Changes to a minibinder against a DUF3846 domain-containing protein

The binder covered a surface made of a run of beta strand and the flanking helices on a DUF3846 domain-containing protein from Bacillota. All structures were computed rather than measured, as was every judgment of whether a change strengthened or weakened binding.

Target sequence: MERYAIIIKTDGVCVLLHCYPGDCLSLEEMQKIVEGHIEAVPTALAQGWSQEPGVGLALIVNEEGKLQNLPVNQTATDLSAAYNDVIVGNAILLGTTDEDFIGLTERAAQNIMKKWELGVC

Starting binder sequence: SNEPGSGEREYRIPIDAPEERALALQRRIKKLVIQRSPDVSVTIDLERAIPRGDTFELVATVRYTGISEDEARALAERAAASLADMLN

Folding the sequences together gives this model.
């Protein structure tokens, strides 16, 4: 099964990224994308989200992004509306389990990208 | 055309980068979405990379709404060129 991550760049570009060769991005890849050490934050997209039993949805961000003065990510900030917090730097949408991160299924990832394409997220 | 509208075009985007970077773009990046406003979007599907001597061409299907064809092509070219560095 092919797995995907969604990268949300600070300039508003959203990227559908294949998790190759594994079923998720490596920690090294995630850290390179967010430009630092990672943390997971809640996302409003998780409400009503379903791709697999026991798999939730999270935004992965730089845990020290504000200390590093990374630019505001308005797209990611809009997706984190449940906590009224500002997200800075690049963000990654991935699935979550109790123990780890997992890539999105192709159908789940394409549904999110299509909602963005249509302006309904 | 130079007027805002909607369309879908296949482009061959030249990449001035090493072969491994062009292949990484093609293998890893499947789609980009750029939404500038509720009425303006560009979607870019990266299909394959074609060797062209010392350079590479990315074959991309570009769908656009609310901008001109020329603007959509320019956005697709800039987006493709800028993403190789993100993946290394």
């Amino acid at each position: 099964m092919e797995r995907y991550a969604i990268i949300i760049k600070t300039d508003g570009v959203c990227v559908l990224l294949h998790c190759y060769p594994g079923d998720c991005l490596s920690l090294e890849e995630m850290q390179k994308i967010v430009e630092g050490h990672i943390e997971a934050v809640p996302t409003a997209l998780a409400q009503g989200w379903s791709q697999e039993p026991g798999v939730g949805l999270a935004l992965i961000v730089n845990e020290e992004g504000k200390l590093q003065n990374l630019p505001v990510n308005q797209t990611a900030t809009d997706l984190s509306a449940a906590y009224n917090d500002v997200i800075v730097g690049n963000a990654i949408l991935l699935g979550t389990t109790d123990e780890d991160f997992i890539g999105l299924t192709e159908r789940a990832a394409q549904n999110i990208m299509k909602k963005w394409e249509l302006g309904v997220c | 055309s130079n007027e805002p509208g909607s369309g879908e075009r296949e482009y061959r985007i030249p990449i001035d980068a090493p072969e491994e970077r062009a292949l990484a773009l093609q293998r890893r990046i499947k789609k980009l979405v750029i939404q500038r406003s509720p009425d303006v979007s560009v979607t870019i599907d990266l299909e394959r990379a074609i060797p062209r001597g010392d350079t590479f061409e990315l074959v991309a299907t570009v769908r656009y709404t609310g901008i001109s064809e020329d603007e959509a092509r320019a956005l697709a070219e800039r987006a493709a060129a800028s993403l190789a560095d993100m993946l290394n």

In the starting model, the binder's second strand paired with the target's strand through backbone hydrogen bonds to C14 and L16. Changed residues are always the binder's, and the residues they touch are the target's.

The first trial was K30->L + R63->A + L83->F. Strand residue K30 had packed on Y4 and L16, R63 had formed a salt bridge with E117, and helical L83 had touched K9 and V15. Predicted binding deteriorated sharply from the start. No reliable pose emerged, so removal of the salt bridge was only one possible cause.

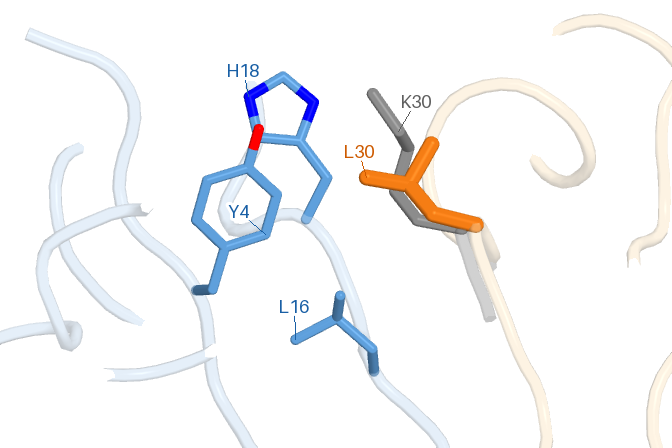
K30->L near target Y4, L16 and H18, with the old side chain gray, the new one orange and target residues blue. These views use one predicted model apiece and draw its polar contacts as dashes; a bond that most other predictions lack is treated as absent in the text.

In K31->L + L32->I + L83->W, strand residue K31 had touched L16 and M113 and hydrogen-bonded to Q110, L32 had touched V13, and L83 had touched K9 and V15. The changes made a poorer predicted binder than the start. W83 added I7 and I32 moved to V15, but L31 lost M113 and Q110. Extra hydrophobic contact apparently did not replace lysine's reach and polar tip.

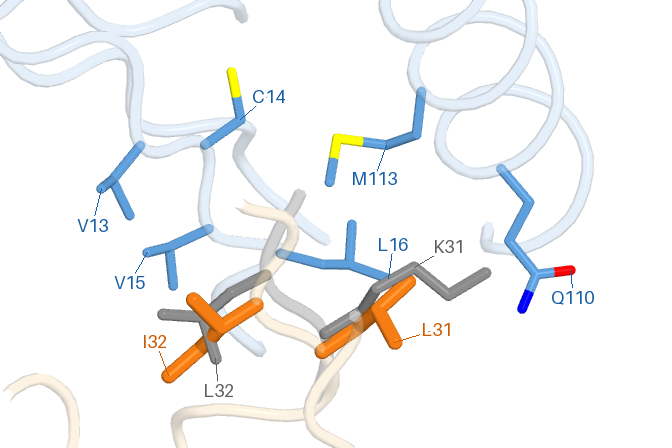
K31->L + L32->I with target V13 to L16, Q110 and M113.

R27->T + K30->Y + L87->E altered a light contact with H18 and Y20, the packing on Y4 and L16, and a loop contact with L17, respectively. The modelled interface was much less stable, with no dependable pose. A carboxylate may have suited nonpolar L17 poorly, but the changes were not separated.

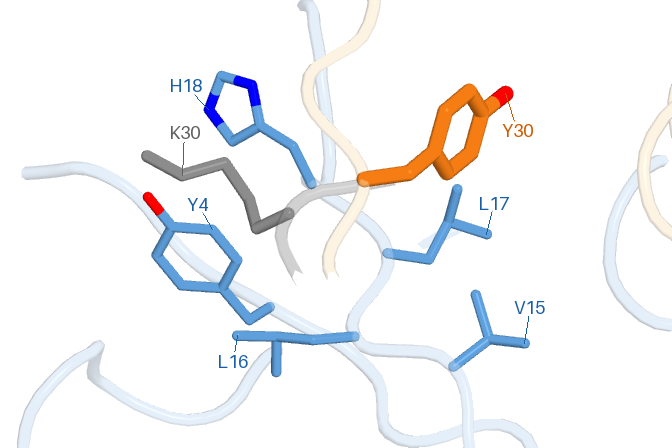
K30->Y with target Y4 and V15 to H18.

Of the residues in L25->I + L32->A + R78->K, only L32 had made a steady contact, with V13. Binding would probably be improved, and this variant became the current lead. A32 only grazed the target, while in the binder's second helix S82 gained a hydrogen bond to D11 and M86 packed on I7. A smaller residue at 32 may have let that helix settle closer.

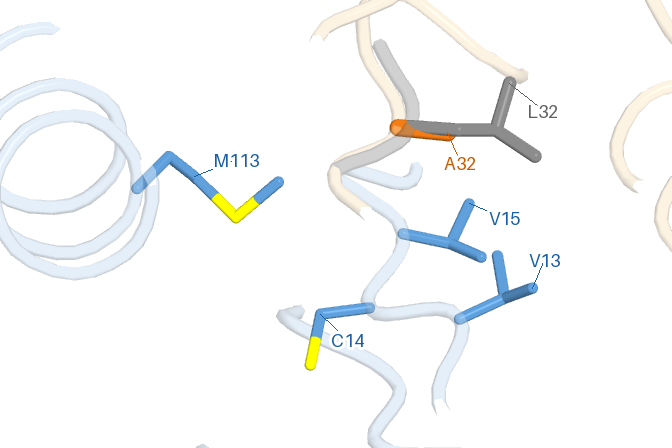
L32->A with target V13, C14, V15 and M113.

Next came I29->G + A79->M + L87->Y. Loop residue I29 had rested on V15, while A79 and L87 had brushed V13 and L17. The variant was predicted to bind far worse than the current lead and could not be placed with confidence. Glycine may have uncovered V15 and loosened the loop entering the paired strand.

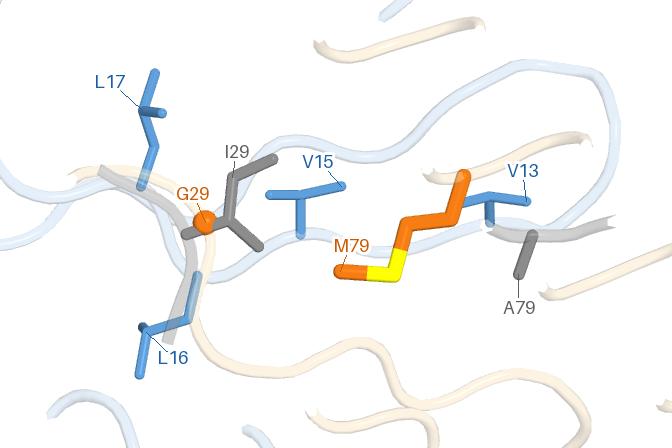
I29->G + A79->M with target V13, V15, L16 and L17.

I29->S + K31->R + M86->R replaced residues touching V15, the L16/M113/Q110 group and I7, respectively. Computed binding fell steeply, again without a credible pose. Two hydrophobic contacts had been given polar or charged side chains, a likely liability on a nonpolar surface.

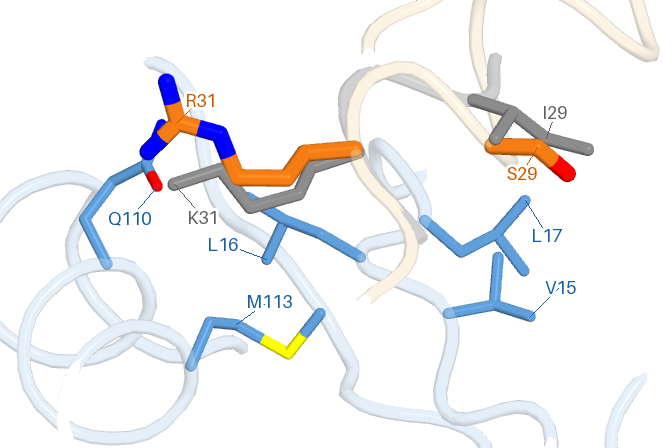
K31->R + I29->S, laid onto the earlier design's pose, with target V15 to L17, Q110 and M113.

In E8->R + Y11->M + M86->I, the first two positions had lacked steady contacts, and M86 had packed on I7. The changes made a better predicted binder and were carried forward. I86 now packed on K9 and V15, suggesting that its compact, branched side chain fitted the target's strands, although the other two changes may have contributed indirectly.

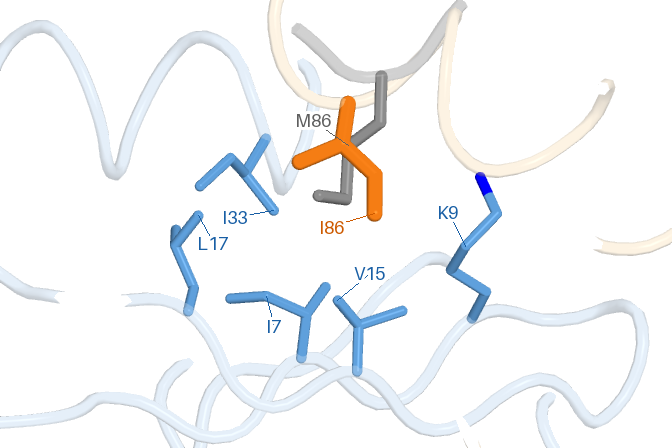
M86->I with target I7, K9, V15, L17 and I33.

R12->T + E19->A + R36->A involved no residue in steady contact with the target. The modelled interface was more stable, and the variant became the current lead. The new side chains made no steady contacts either. Binder R28 shifted its packing from L17 to Y20, and binder K30 lost a salt bridge to E106, neither of which clearly explained the gain.

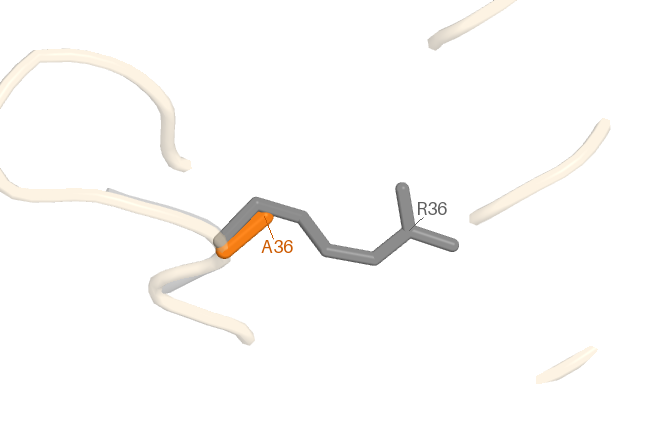
R36->A, with no target residue close enough to be drawn.

Before R63->L + L83->V + D85->E, R63 and D85 had formed salt bridges with E117 and K9, and L83 had packed on V15. Binding would probably be severely compromised. The binder took a different pose, with both bridges gone and V83 only skimming V15 and L17. The two charge pairs may have helped fix its orientation.

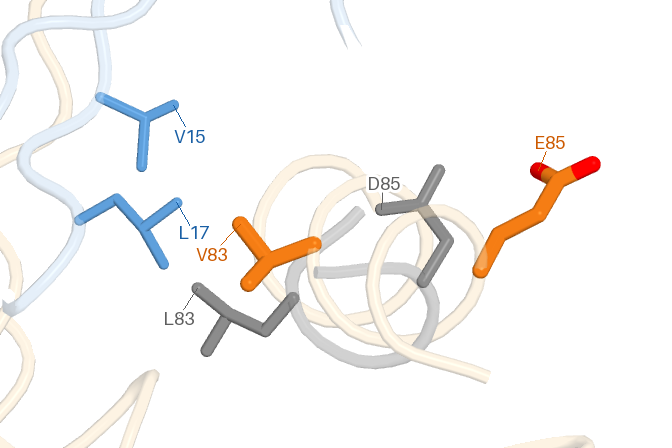
L83->V + D85->E with target V15 and L17, the old binder laid onto the new pose.

In R28->M + K31->M + A79->F, R28 had bonded to H18, packed on Y20 and paired with target E29. K31 had bonded to Q110, and A79 had touched V13. Predicted binding was far worse. Both methionines kept their backbone bonds and F79 added V15, but R28's other contacts and the Q110 bond disappeared, as did binder L83's packing on V15. Methionine resembles these basic residues in length but lacks their charged ends, which probably mattered.

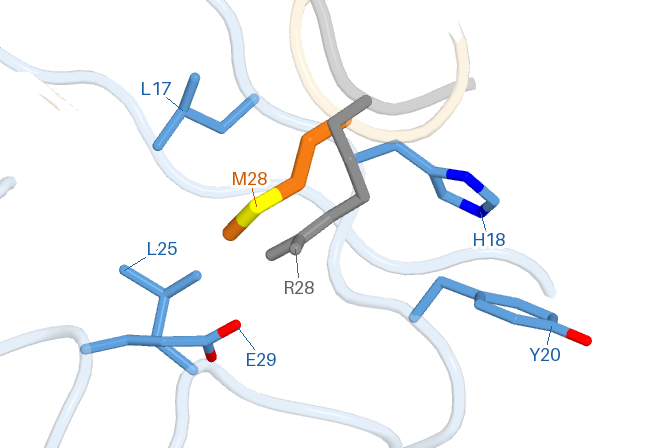
R28->M with target L17, H18, Y20, L25 and E29.

A32->S + R63->Q + I86->V altered a glancing strand contact, the E117 salt bridge and the packing on K9 and V15. Computed binding deteriorated greatly. S32 gained a hydrogen bond to the C14 backbone, but neutral Q63 scarcely reached E117 and the shorter V86 lost V15. Those losses presumably outweighed the new bond.

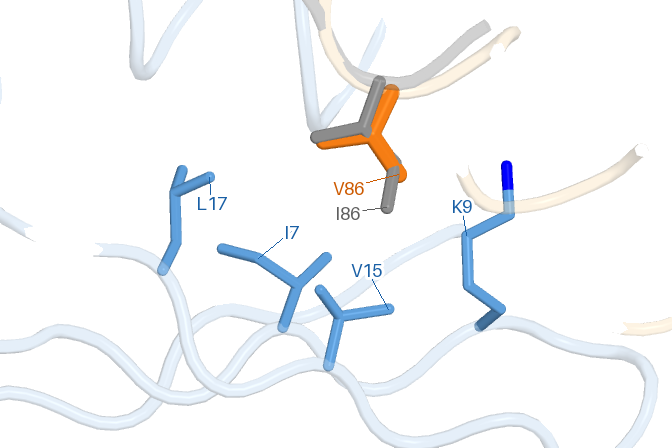
I86->V with target I7, K9, V15 and L17.

In I29->L + K30->R + V33->F, I29 had touched V15, K30 had touched Y4 and L16, and binder V33 had sat against M113, W116 and E117. The result was a much poorer predicted binder. R30 kept its contacts, but L29 loosened and F33 lost M113. The pose shifted, breaking the binder's bonds to Q110 and E117, perhaps because the ring was too large to sit against that helix.

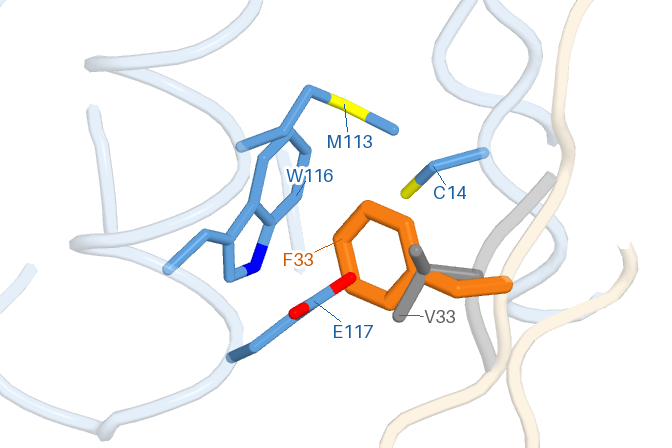
V33->F with target C14, M113, W116 and E117.

Before R27->G + A60->I + I86->A, R27 had packed on Y20, A60 had made no steady contact, and I86 had covered K9 and V15. The modelled interface was less stable. G27 kept a backbone bond to H18 but lost Y20, and A86 retained only V15. Contacts along the binder's second helix rearranged, and the smaller side chains probably buried less surface.

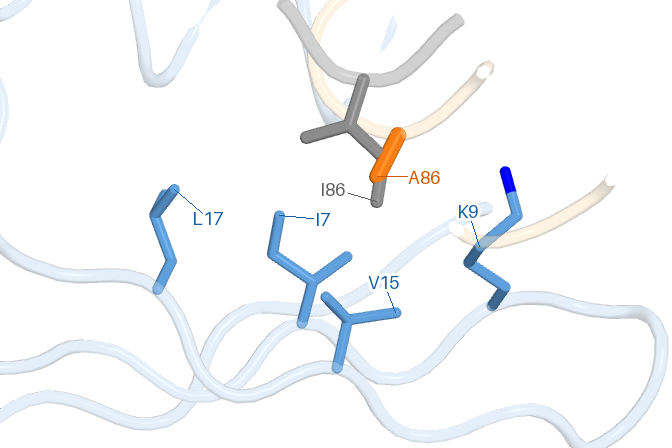
I86->A with target I7, K9, V15 and L17.

A32->G + S82->Q + I86->L changed a light strand contact, S82's hydrogen bonds to K9 and D11, and I86's packing on K9 and V15. Binding would probably be greatly compromised. Q82 lost those bonds, L86 moved to target K32 and I33, and binder K31 exchanged Q110 for a salt bridge with E117. Side-chain shape on this helix seemed important, since even leucine did not reproduce isoleucine's contacts.

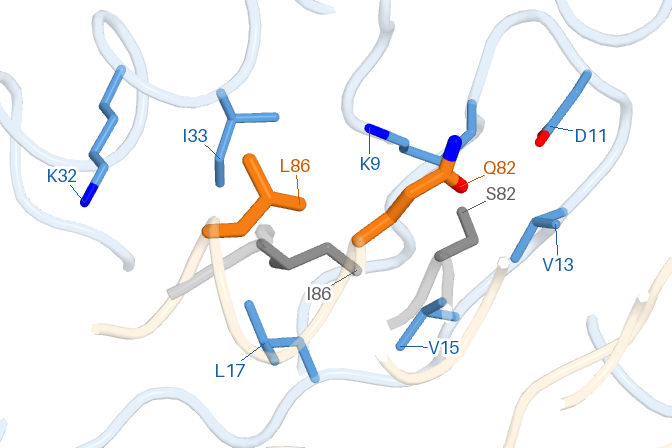
I86->L + S82->Q with target K9, D11, V13, V15, L17, K32 and I33.

R27->W + R28->H + A32->M replaced both arginines beside H18 and Y20, together with the alanine grazing the target's strand. The variant was predicted to bind far worse, and its placement was uncertain. Histidine, shorter and mostly neutral, was unlikely to preserve the salt bridge to target E29.

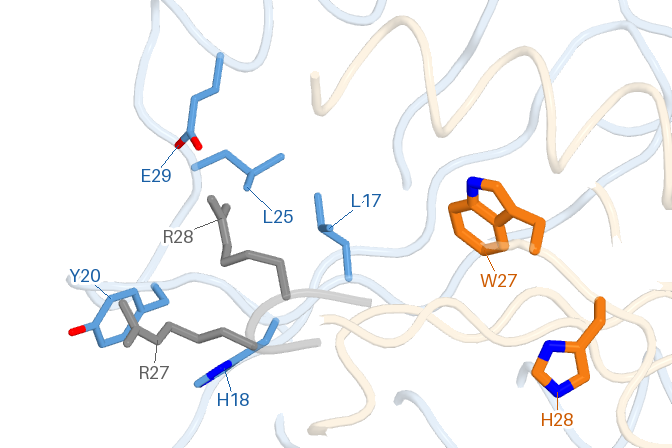
R28->H + R27->W, laid onto the earlier design's pose, with target L17, H18, Y20, L25 and E29.

R27->Y + R28->N + K30->N changed the same arginines and the lysine lying on Y4 and L16. Predicted binding dropped sharply, with no trustworthy pose. Asparagine offers neither a positive charge nor a long aliphatic stem, so both pairing and packing may have suffered.

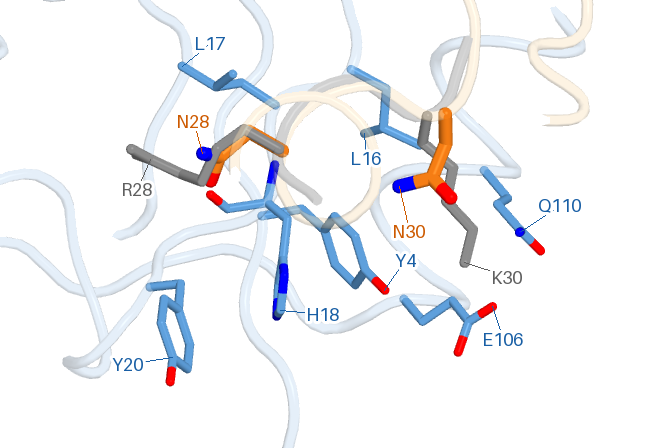
R28->N + K30->N with target Y4, L16 to H18, Y20, E106 and Q110.

In I29->T + D85->E + L87->R, I29 had packed on V15, D85 had paired with K9, and L87 had brushed L17. These changes made a much poorer predicted binder. T29 and E85 barely met their partners, R87 touched target K32, and binder R27 and R28 left Y20. Glutamate again failed to keep the K9 bridge, suggesting that length mattered as well as charge.

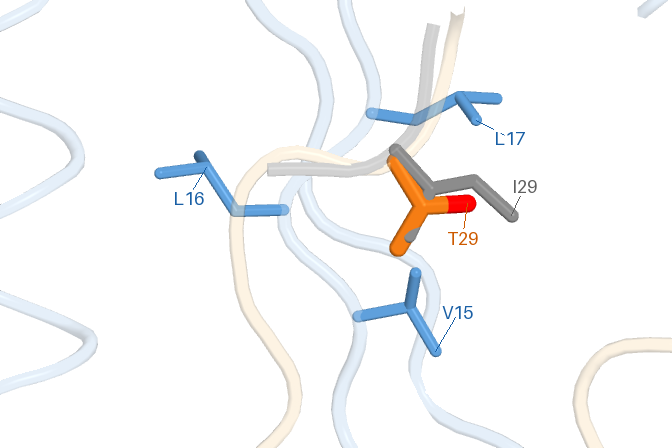
I29->T with target V15, L16 and L17.

K30->L + A32->S + D85->N altered the packing on Y4 and L16, the light strand contact and the K9 salt bridge. The modelled interface was far less stable. L30 lost Y4, N85 made no steady contact, and the binder's hydrogen bonds to Q110, K9 and D11 vanished. Leucine was probably too short to reach Y4, and asparagine lacked the charge to hold K9.

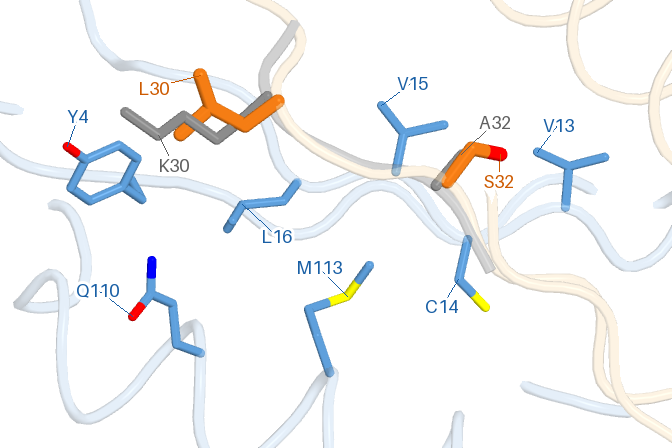
K30->L + A32->S with target Y4, V13 to L16, Q110 and M113.

Before K31->P + T43->V + N88->Q, K31 had made a backbone bond to L16 and contacts with M113 and Q110, T43 had packed on E117, and N88 had grazed target K32. Binding would probably be badly compromised. The pose shifted, binder positions 30 and 31 both lost their backbone bonds to L16, and V43 left E117, although Q88 bonded to target K32. Proline has no amide hydrogen and likely broke the strand pairing.

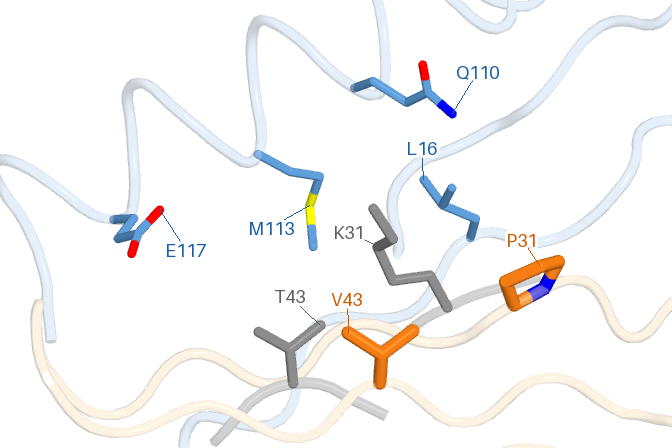
K31->P + T43->V with target L16, Q110, M113 and E117.

The best design combined L25->I + L32->A + R78->K, E8->R + Y11->M + M86->I and R12->T + E19->A + R36->A. It was predicted to bind far better than the start, with a confidently modelled interface.

Final binder sequence: SNEPGSGRREMTIPIDAPAERALAIQRRIKKAVIQASPDVSVTIDLERAIPRGDTFELVATVRYTGISEDEARALAEKAAASLADILN

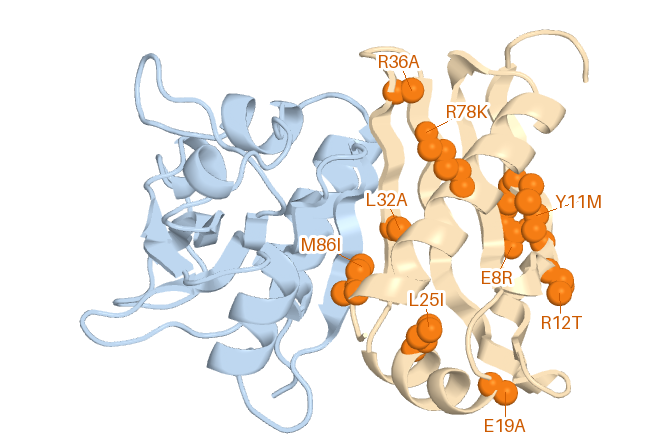
The final complex, with the target pale blue, the binder pale orange and side chains differing from the start as orange spheres.

No change was tested alone, so preferences at single positions remained inferences. The predictions favored an intact binder strand paired with target C14 and L16, with lysines at 30 and 31 reaching Y4, M113 and Q110, alanine at 32, and valine at 33 against M113 and W116. They favored branched hydrophobic side chains over target V15, namely binder I29, L83 and I86. Around this core they favored binder R27 and R28 on Y20, a small hydrogen-bonding S82 beside K9 and D11, and salt bridges from binder R28, R63 and D85 to target E29, E117 and K9. They disfavored variants that removed those charges, shortened the hydrophobic contacts or made them polar, added bulk at 33 or 79, or put proline in the paired strand.